Edits to a Minibinder Against a Membrane Protein of Mycobacterium haemophilum

The target is a membrane protein from Mycobacterium haemophilum, and the sequence shown may be one domain of it.

Target: MNWTTVAGSLATCVMTIAATPAAPLPSAHAKNGDTHVTGEGLEQTLDCNDSTLMVDGTANIVTAKGTCWAVTLMGSSNTVIADTVINDITVYGWDQTVFFHNGEPFIKDRGRELGMVNRLQRVPG

Starting minibinder, 64 residues: MRWVRITAKNEEEFLRYMKFFANLPPELRASLALQINIYEDDDGNEHFELYVPEFLKEEVLKVQ

A model of the two together, with the target as the first chain:
């Protein structure tokens, strides 16, 4: 059994962890860790809350509100629609899409280096 | 289908394993569910794990 089965079972609890009041970021001095979405065919809307959004699996669709420090896709056919991405967008695998409205992230399409097709672009918004 | 984990020692080796999938016909590649886990351990070392169907393991490991 692959890892996506476990993460898919937990999809409903993923984004509420970022809302924990006991861990608000002190004034820009704390790191914001990762927000993970792992599954097959999941559809989620979440607040990135200055974290790195990590999407693993197949055919997941994630709408990321707020600001993502970074977006990393690992797998195939995943789609991320993000409001703002700051540092980088890194994609492994194929048939993956990241649309973002704001930010000047560094784009690392590691699938393209192997002849795989991904679509990573800024869109109006 | 049974899945097995392949662990690459670094990103270069991981991308070499990924060439197997890059060389598949696009239609066949689209039918495969690729599972990847990339993380950094407490010592700062990156780990690259690829989960493939068991019957493809040896072909993936052979890629130059």

The structures and the binding outcomes described here were all computed, not measured, so every effect on binding is a prediction drawn from models.

1. The first variant carried L34E, which put a negatively charged side chain in place of a greasy one. Binder residue 34 sat in the loop just before strand 2. The starting design, which served as the first working design, had no reliably placed model, so the old leucine's contacts could not be read. Against the working design, L34E was predicted to leave a poorer binder. The variant was not placed reliably either, so contacts could not explain the result. A plausible reason is that a charge suited this position less well than a hydrophobic side chain. The starting design was kept.

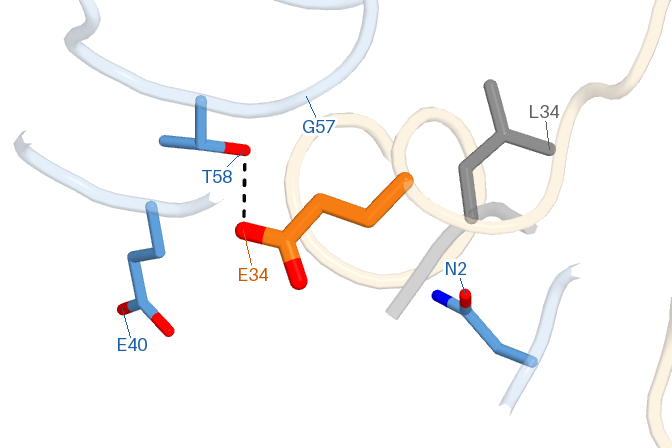
L34E with the old binder laid onto the new model, near target residues N2, E40, G57 and T58; the old side chain is gray, the new one orange and the target's residues blue. Here and below, any dashes link polar atoms that lie close in one sampled model; the description keeps to bonds found in a majority of the models.

2. Two neighbors near the end of helix 1 were changed together, F20Y and F21L. The first added a hydroxyl group to an aromatic ring; the second exchanged a ring for a smaller, aliphatic side chain. What the two phenylalanines had touched was unknown, for want of a dependable model. F20Y with F21L vs. the working design (predicted binding): a large advantage to the variant. The complex now had a confident model, in which L21 packed against the target's W94 while Y20 held no steady contact. The leucine may have fitted the tryptophan better than a second bulky ring, but the edits were not separated. Both were carried forward.

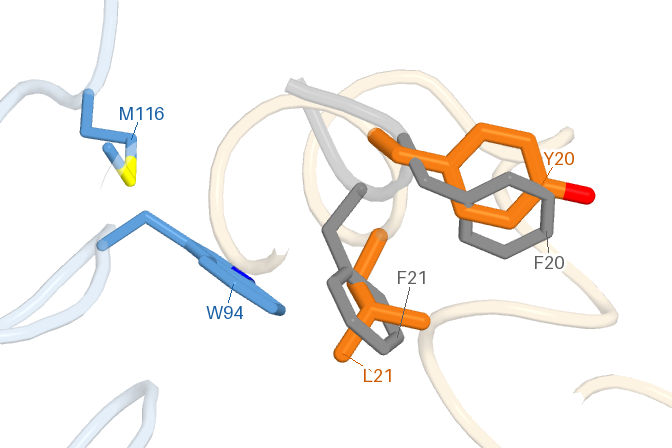
F20Y and F21L, with target residues W94 and M116.

3. The next edit was L15M, in the middle of helix 1. In the working design, L15 packed against three target residues, Y92, R110 and G111. Methionine is also hydrophobic, but it is longer, more flexible and unbranched. The L15M variant was dropped: it was predicted to bind the target far worse. Its model was too uncertain to give any contacts, so what replaced the leucine's packing is unknown. One inference is that the flexible chain filled the space less well than the compact, branched one. The working design stayed as it was.

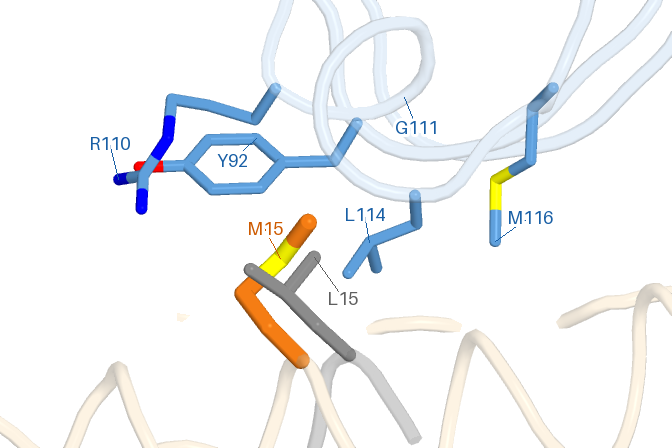
L15M, with target residues Y92, R110, G111, L114 and M116.

4. Q35R placed a positive charge at the start of strand 2, where Q35 had only grazed the target's D56. Arginine could in principle pair with that acidic residue. Carrying Q35R, the binder was probably a weaker binder than the working design. The expected pairing did form, as a salt bridge between R35 and D56. The binder also shifted on the target, however, and E11 and L15 lost their packing on Y92, as L15 did on G111. The new charge pair probably did not repay the loss of that helix 1 packing. The edit was not kept.

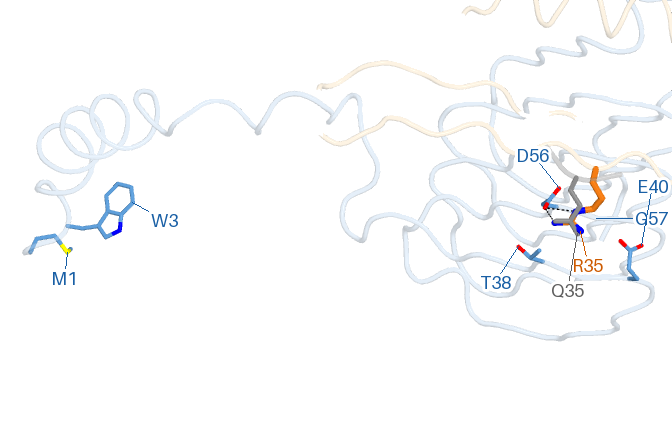
Q35R, with target residues M1, W3, T38, E40, D56 and G57.

5. Here E11V was examined, near the start of helix 1. In the working design, E11 did three things: it hydrogen-bonded to the target's Y92, packed against that same ring and formed a salt bridge with R110. Valine is uncharged and shorter. Binding to the target was predicted to be greatly diminished by the edit. V11 made only slight contact with Y92 and R110, the binder shifted, and L15 lost its packing on Y92. A backbone hydrogen bond gained by L34 to T58 did not offset this. The loss of the negative charge facing R110 is the likeliest reason. E11 was retained.

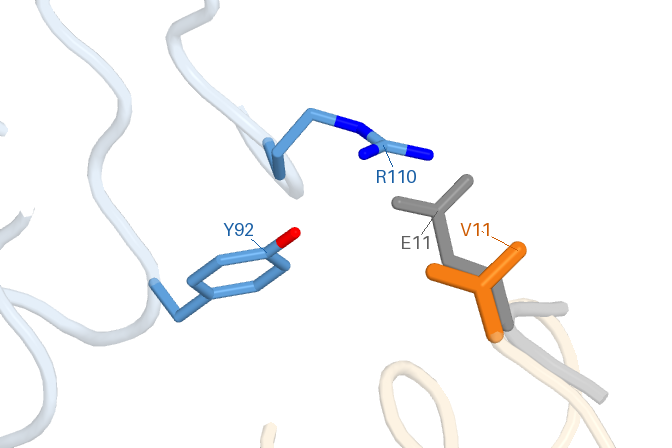
E11V, with target residues Y92 and R110.

6. L21M returned to a position changed earlier. L21, in helix 1, packed against the target's W94, and methionine offered another hydrophobic side chain, longer and more flexible. Against the working design, L21M was predicted to leave a much poorer binder. No trustworthy placement came out of the model, so the new contacts could not be listed. Since the edit kept the hydrophobic character, shape or flexibility seems the more likely cause, though the model could not show it. Leucine remained at position 21.

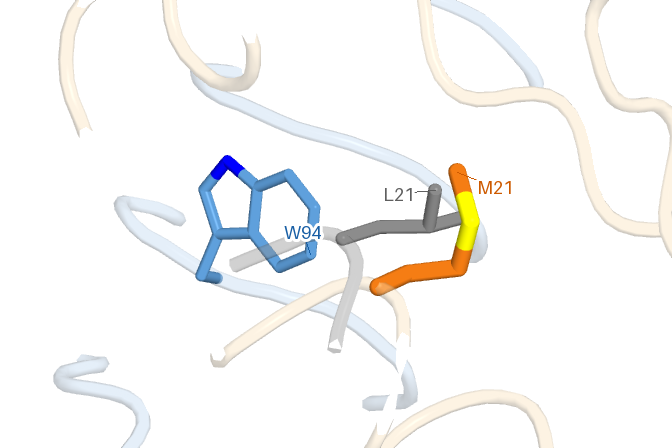
L21M, with target residue W94.

7. L15A cut the helix 1 leucine down to a single methyl group. As before, L15 packed against the target's Y92, R110 and G111. L15A vs. the working design (predicted binding): a large advantage to the working design. The variant's position on the target was not resolved with any confidence. Alanine is too small to cover the same surface, so lost hydrophobic packing is a reasonable inference. The edit was set aside.

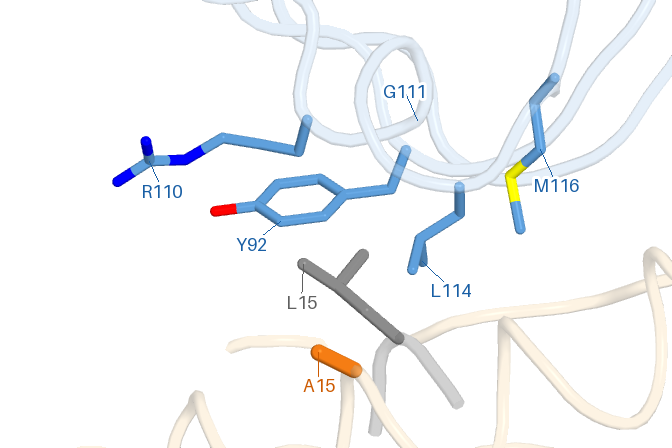
L15A, with target residues Y92, R110, G111, L114 and M116.

8. I36R moved attention to strand 2. There I36 made a hydrogen bond to D56 through its own backbone, while its side chain packed against the target's M74. Arginine brought length and a positive charge. The I36R variant was another to drop, predicted to bind far worse. Its model gave no dependable contacts. A charged group was probably a poor partner for the hydrophobic M74, and the nearby acidic D56 evidently did not compensate. Isoleucine stayed in place.

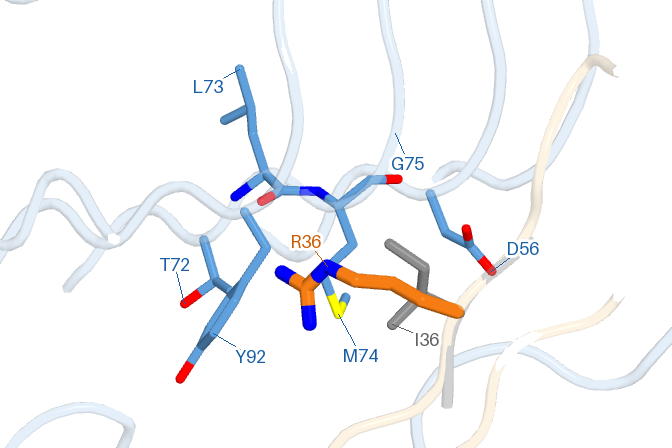
I36R laid onto the earlier design's model, with target residues D56, T72, L73, M74, G75 and Y92.

9. This variant combined L15R in helix 1 with E40L in strand 2. L15 packed against the target's Y92, R110 and G111; the binder's own E40 had no steady contact with the target. Carrying L15R and E40L, the binder was probably a far weaker binder than the working design. Neither new residue could be placed with assurance. Arginine at position 15 would have set a positive charge beside the target's positive R110, a likely source of trouble, but the pair was never split. Neither edit was carried forward.

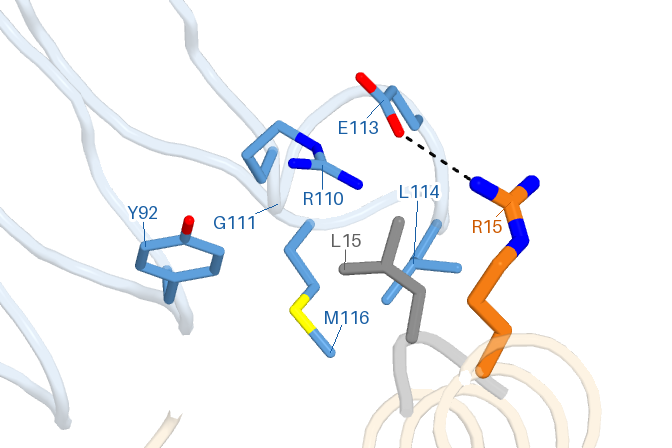
L15R, from the variant that also carried E40L, with target residues Y92, R110, G111, E113, L114 and M116.

10. Here R29Y was examined, in helix 2. R29 packed against the target's W94, so the edit replaced a long, positively charged side chain with an aromatic one that might also have met the tryptophan. Binding was predicted to be strongly diminished by it. The model lost its definite arrangement, and Y29 had no readable contacts. One possible reason is the loss of positive charge close to the target's acidic D95, which adjoins W94. The working design kept R29.

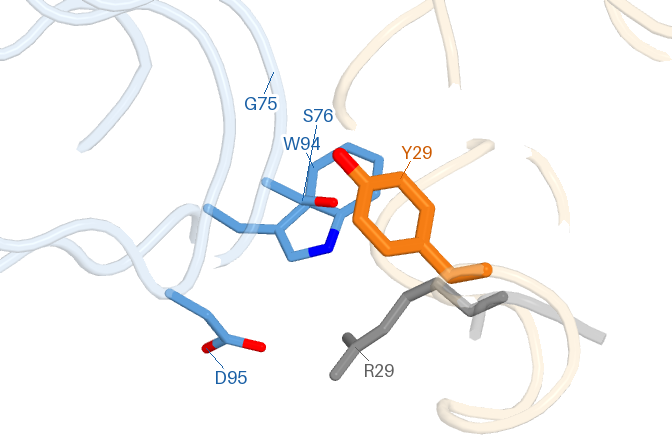
R29Y laid onto the earlier design's model, with target residues G75, S76, W94 and D95.

11. K19L and F48V were introduced together. K19, in helix 1, packed against the target's L114, and F48, in strand 3, packed against Y92. One edit removed a charge, and the other reduced an aromatic ring to a small aliphatic group. Against the working design, the pair was predicted to leave a much poorer binder. No contacts could be assigned with confidence to L19 or V48. Valine offers less surface to Y92 than phenylalanine does, which may have mattered, but the contributions cannot be divided. Both edits were discarded.

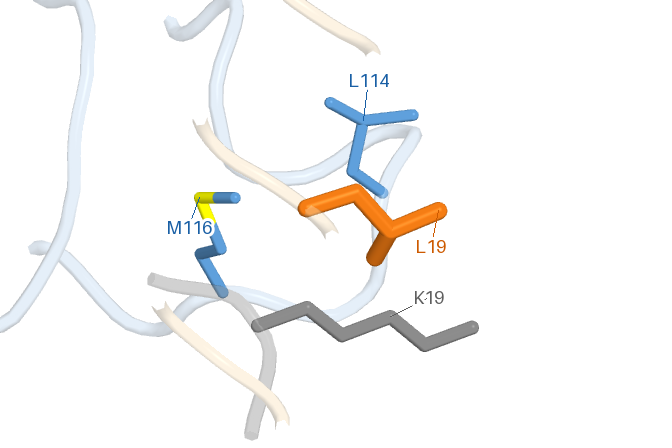
K19L, from the variant that also carried F48V, with target residues L114 and M116.

12. I36L was a quiet change in strand 2, exchanging one hydrophobic side chain for its isomer. I36 packed against the target's M74 and held a backbone hydrogen bond to D56. I36L vs. the working design (predicted binding): advantage to the variant. L36 packed against M74, G75 and Y92, a wider set of residues, although the backbone hydrogen bond was no longer listed. Leucine's different branching probably let it cover more of the hydrophobic surface. I36L joined the working design.

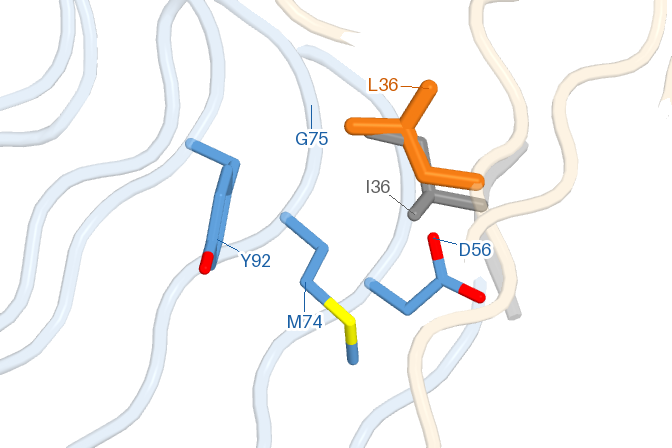
I36L, with target residues D56, M74, G75 and Y92.

13. F14K in helix 1 was paired with E40Q in strand 2. F14 packed against the target's Y92, while the binder's E40 again had no steady contact. The F14K and E40Q variant was dropped, as it was predicted to bind far worse. The model did not settle on a clear arrangement. Replacing an aromatic group with a charged, flexible chain beside Y92 is the likelier fault, though the two edits were never tested apart. The working design was unchanged.

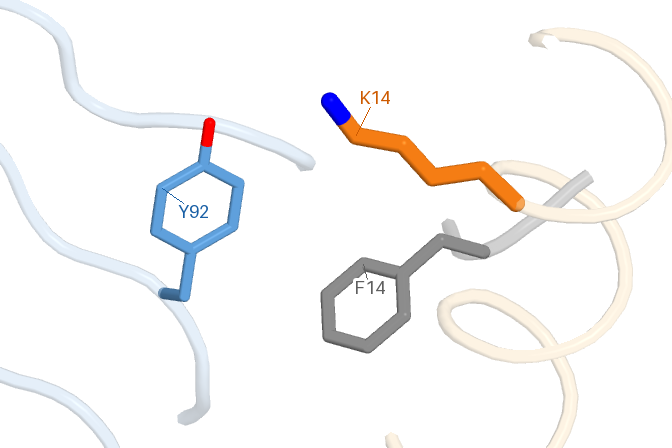
F14K, from the variant that also carried E40Q, laid onto the earlier design's model, with target residue Y92.

14. L34I, in the loop before strand 2, came with E40D in that strand. L34 now had visible contacts, packing against the target's G75 and W94; the binder's E40 still had none that were steady. Carrying L34I and E40D, the binder was probably a weaker binder than the working design. I34 only brushed T58, D40 made no steady contact, and A22 gained packing on M116. Isoleucine, branched nearer the backbone, may have reached G75 and W94 less well. Neither edit was kept.

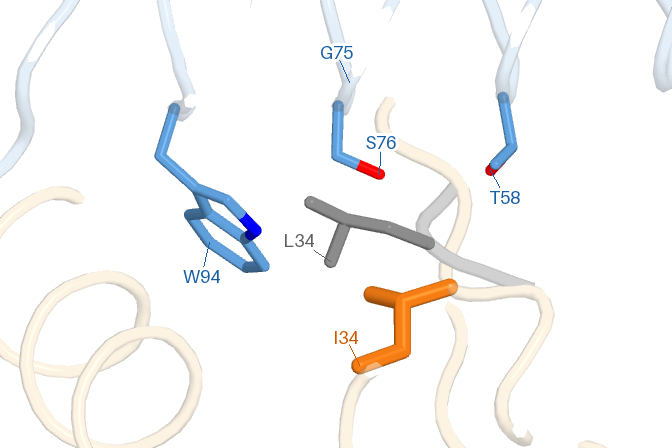
L34I, from the variant that also carried E40D, with target residues T58, G75, S76 and W94.

15. Here L15W was examined, the largest side chain tried at this helix 1 position. L15 still packed against the target's Y92, R110 and G111. Binding was predicted to be diminished by the edit. W15 kept all three contacts and added L114 and M116, and A22 also reached M116. Yet E11 lost both its hydrogen bond to Y92 and its packing there, and K19 lost L114. The bulky ring probably crowded its neighbors, so that more contact at one position cost contact at others. Leucine was retained.

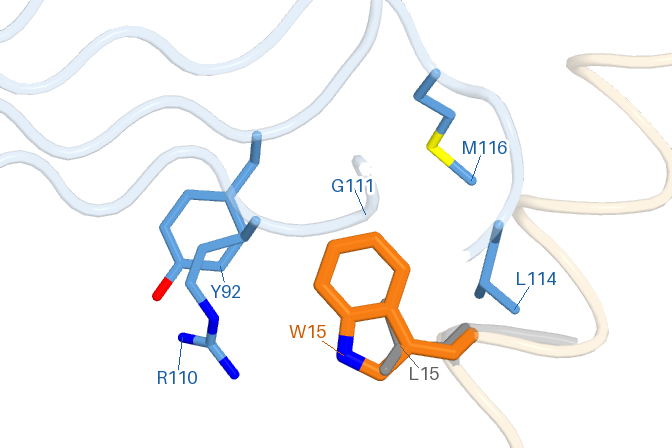
L15W with the old binder laid onto the new model, near target residues Y92, R110, G111, L114 and M116.

16. A22N put a polar side chain near the end of helix 1, where the small A22 had packed against the target's W94. Against the working design, A22N was predicted to leave a better binder. N22 kept W94, added packing on M116 and used its side chain to hydrogen-bond to the backbone of the target's G115. Asparagine's polar group, which alanine lacks, is the likely reason. The edit was carried forward.

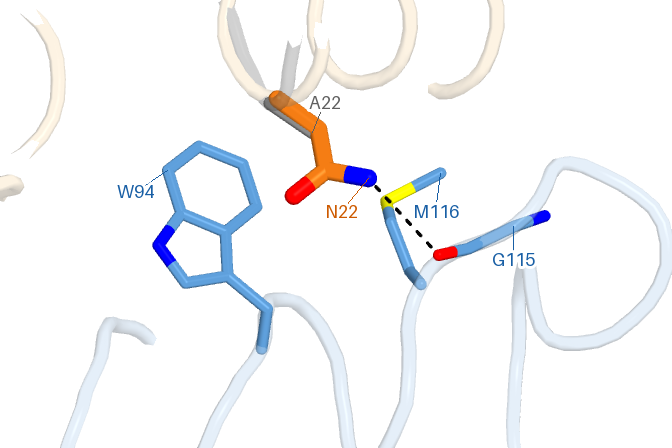
A22N, with target residues W94, G115 and M116.

17. E11F tested an aromatic side chain at the start of helix 1. E11 was still hydrogen-bonded to Y92, packed on it and salt-bridged to R110; phenylalanine could offer the tyrosine a ring but the arginine no charge. E11F vs. the working design (predicted binding): a large advantage to the working design. No reliable contacts emerged for F11. As with the earlier valine, the missing negative charge is the probable explanation. E11 stayed.

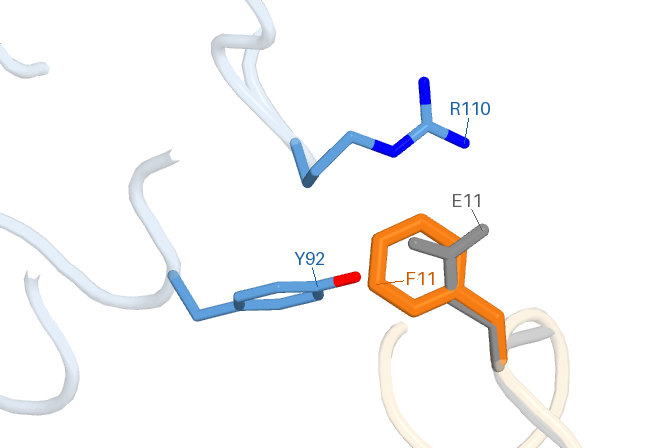
E11F laid onto the earlier design's model, with target residues Y92 and R110.

18. W3K in strand 1 and M18L in helix 1 were made together. W3 had no steady contact with the target, while M18 packed against W94 and M116. The W3K and M18L variant was a keeper, predicted to bind the target better. L18 packed against the same two residues, and K3 came into slight contact with the target's acidic E40. Opposite charges may have helped at position 3, but the contacts barely changed and do not show which edit mattered. Both entered the working design.

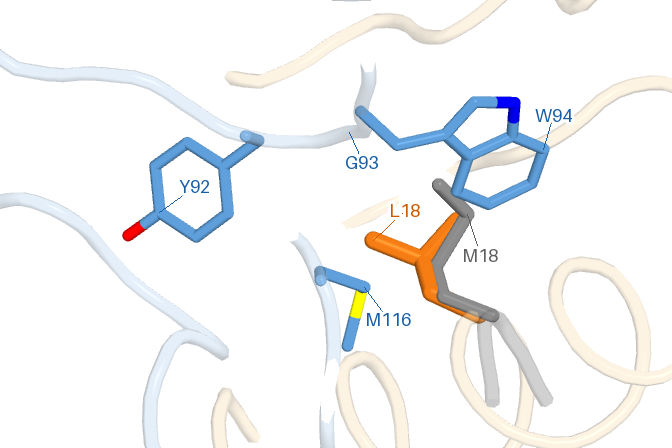
M18L, from the variant that also carried W3K, with target residues Y92, G93, W94 and M116.

19. A33G, in the loop, and N37G, in strand 2, removed two small side chains at once. A33 had lightly touched the target's E40 and T58; N37 had made no steady contact. Carrying A33G and N37G, the binder was probably no different a binder from the working design. G33 kept the same light touches, and G37 only grazed D56. So little changed at the interface that the tie is unsurprising. The edits were not adopted.

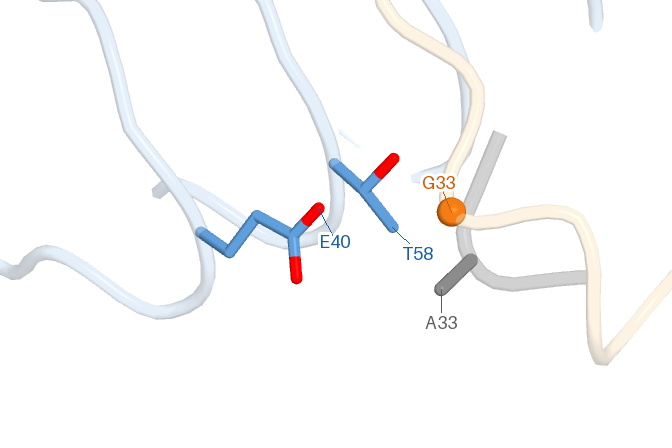
A33G, from the variant that also carried N37G, with target residues E40 and T58.

The best design of the series was therefore the one carrying W3K, M18L, F20Y, F21L, A22N and I36L, predicted to bind far better than the starting design: MRKVRITAKNEEEFLRYLKYLNNLPPELRASLALQLNIYEDDDGNEHFELYVPEFLKEEVLKVQ

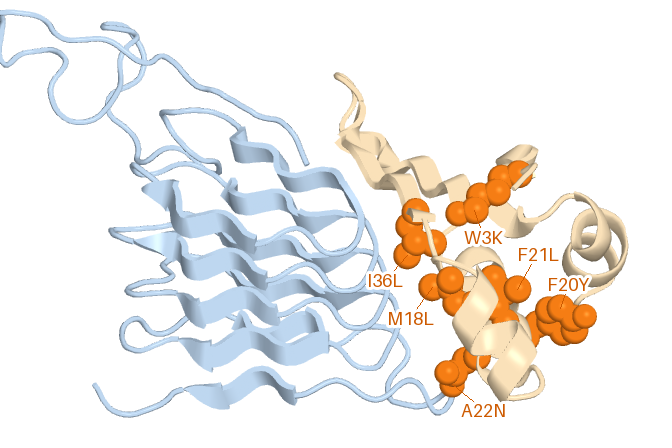
The whole final complex, with the target pale blue, the binder pale orange and the side chains that differ from the start shown as orange spheres.

What this target appears to want is a hydrophobic helix 1 with a few well-placed polar groups, supported by strand 2 and the loop before it. The predictions favored glutamate at position 11, where it meets Y92 and R110; valine and phenylalanine both fared far worse. They favored leucine at 15, since methionine, alanine and tryptophan each lost ground alone, as did arginine in company with another edit. Leucine also suited 21, against W94, where methionine did not serve. Asparagine at 22 was preferred to alanine, and arginine at 29 to tyrosine; in the final model, R29 packs on W94 and forms a salt bridge with D95.

In strand 2, position 36 wanted a hydrophobic side chain, leucine ahead of isoleucine, and arginine was poorly tolerated. In the final model, L36 covers M74, G75 and Y92 and again has its backbone hydrogen bond to D56. Leucine at 34 was preferred to glutamate, and probably to isoleucine, though that edit had a partner. I38 packs on M74 and Y92 but was never varied.

Other lessons are less certain, because edits came together. Aromatic residues at 14 and 48, near Y92, and lysine at 19, near L114, are best kept until tested singly. The gain from leucine at 18 was not separated from that of lysine at 3, nor the gain at 21 from tyrosine at 20.

The predictions advise against placing charge in the hydrophobic patches, trading away E11's charge, or adding bulk at 15. They also caution against judging an edit by its own contacts alone: R35 gained a salt bridge and W15 gained packing, yet both variants were predicted to bind less well as contacts elsewhere gave way.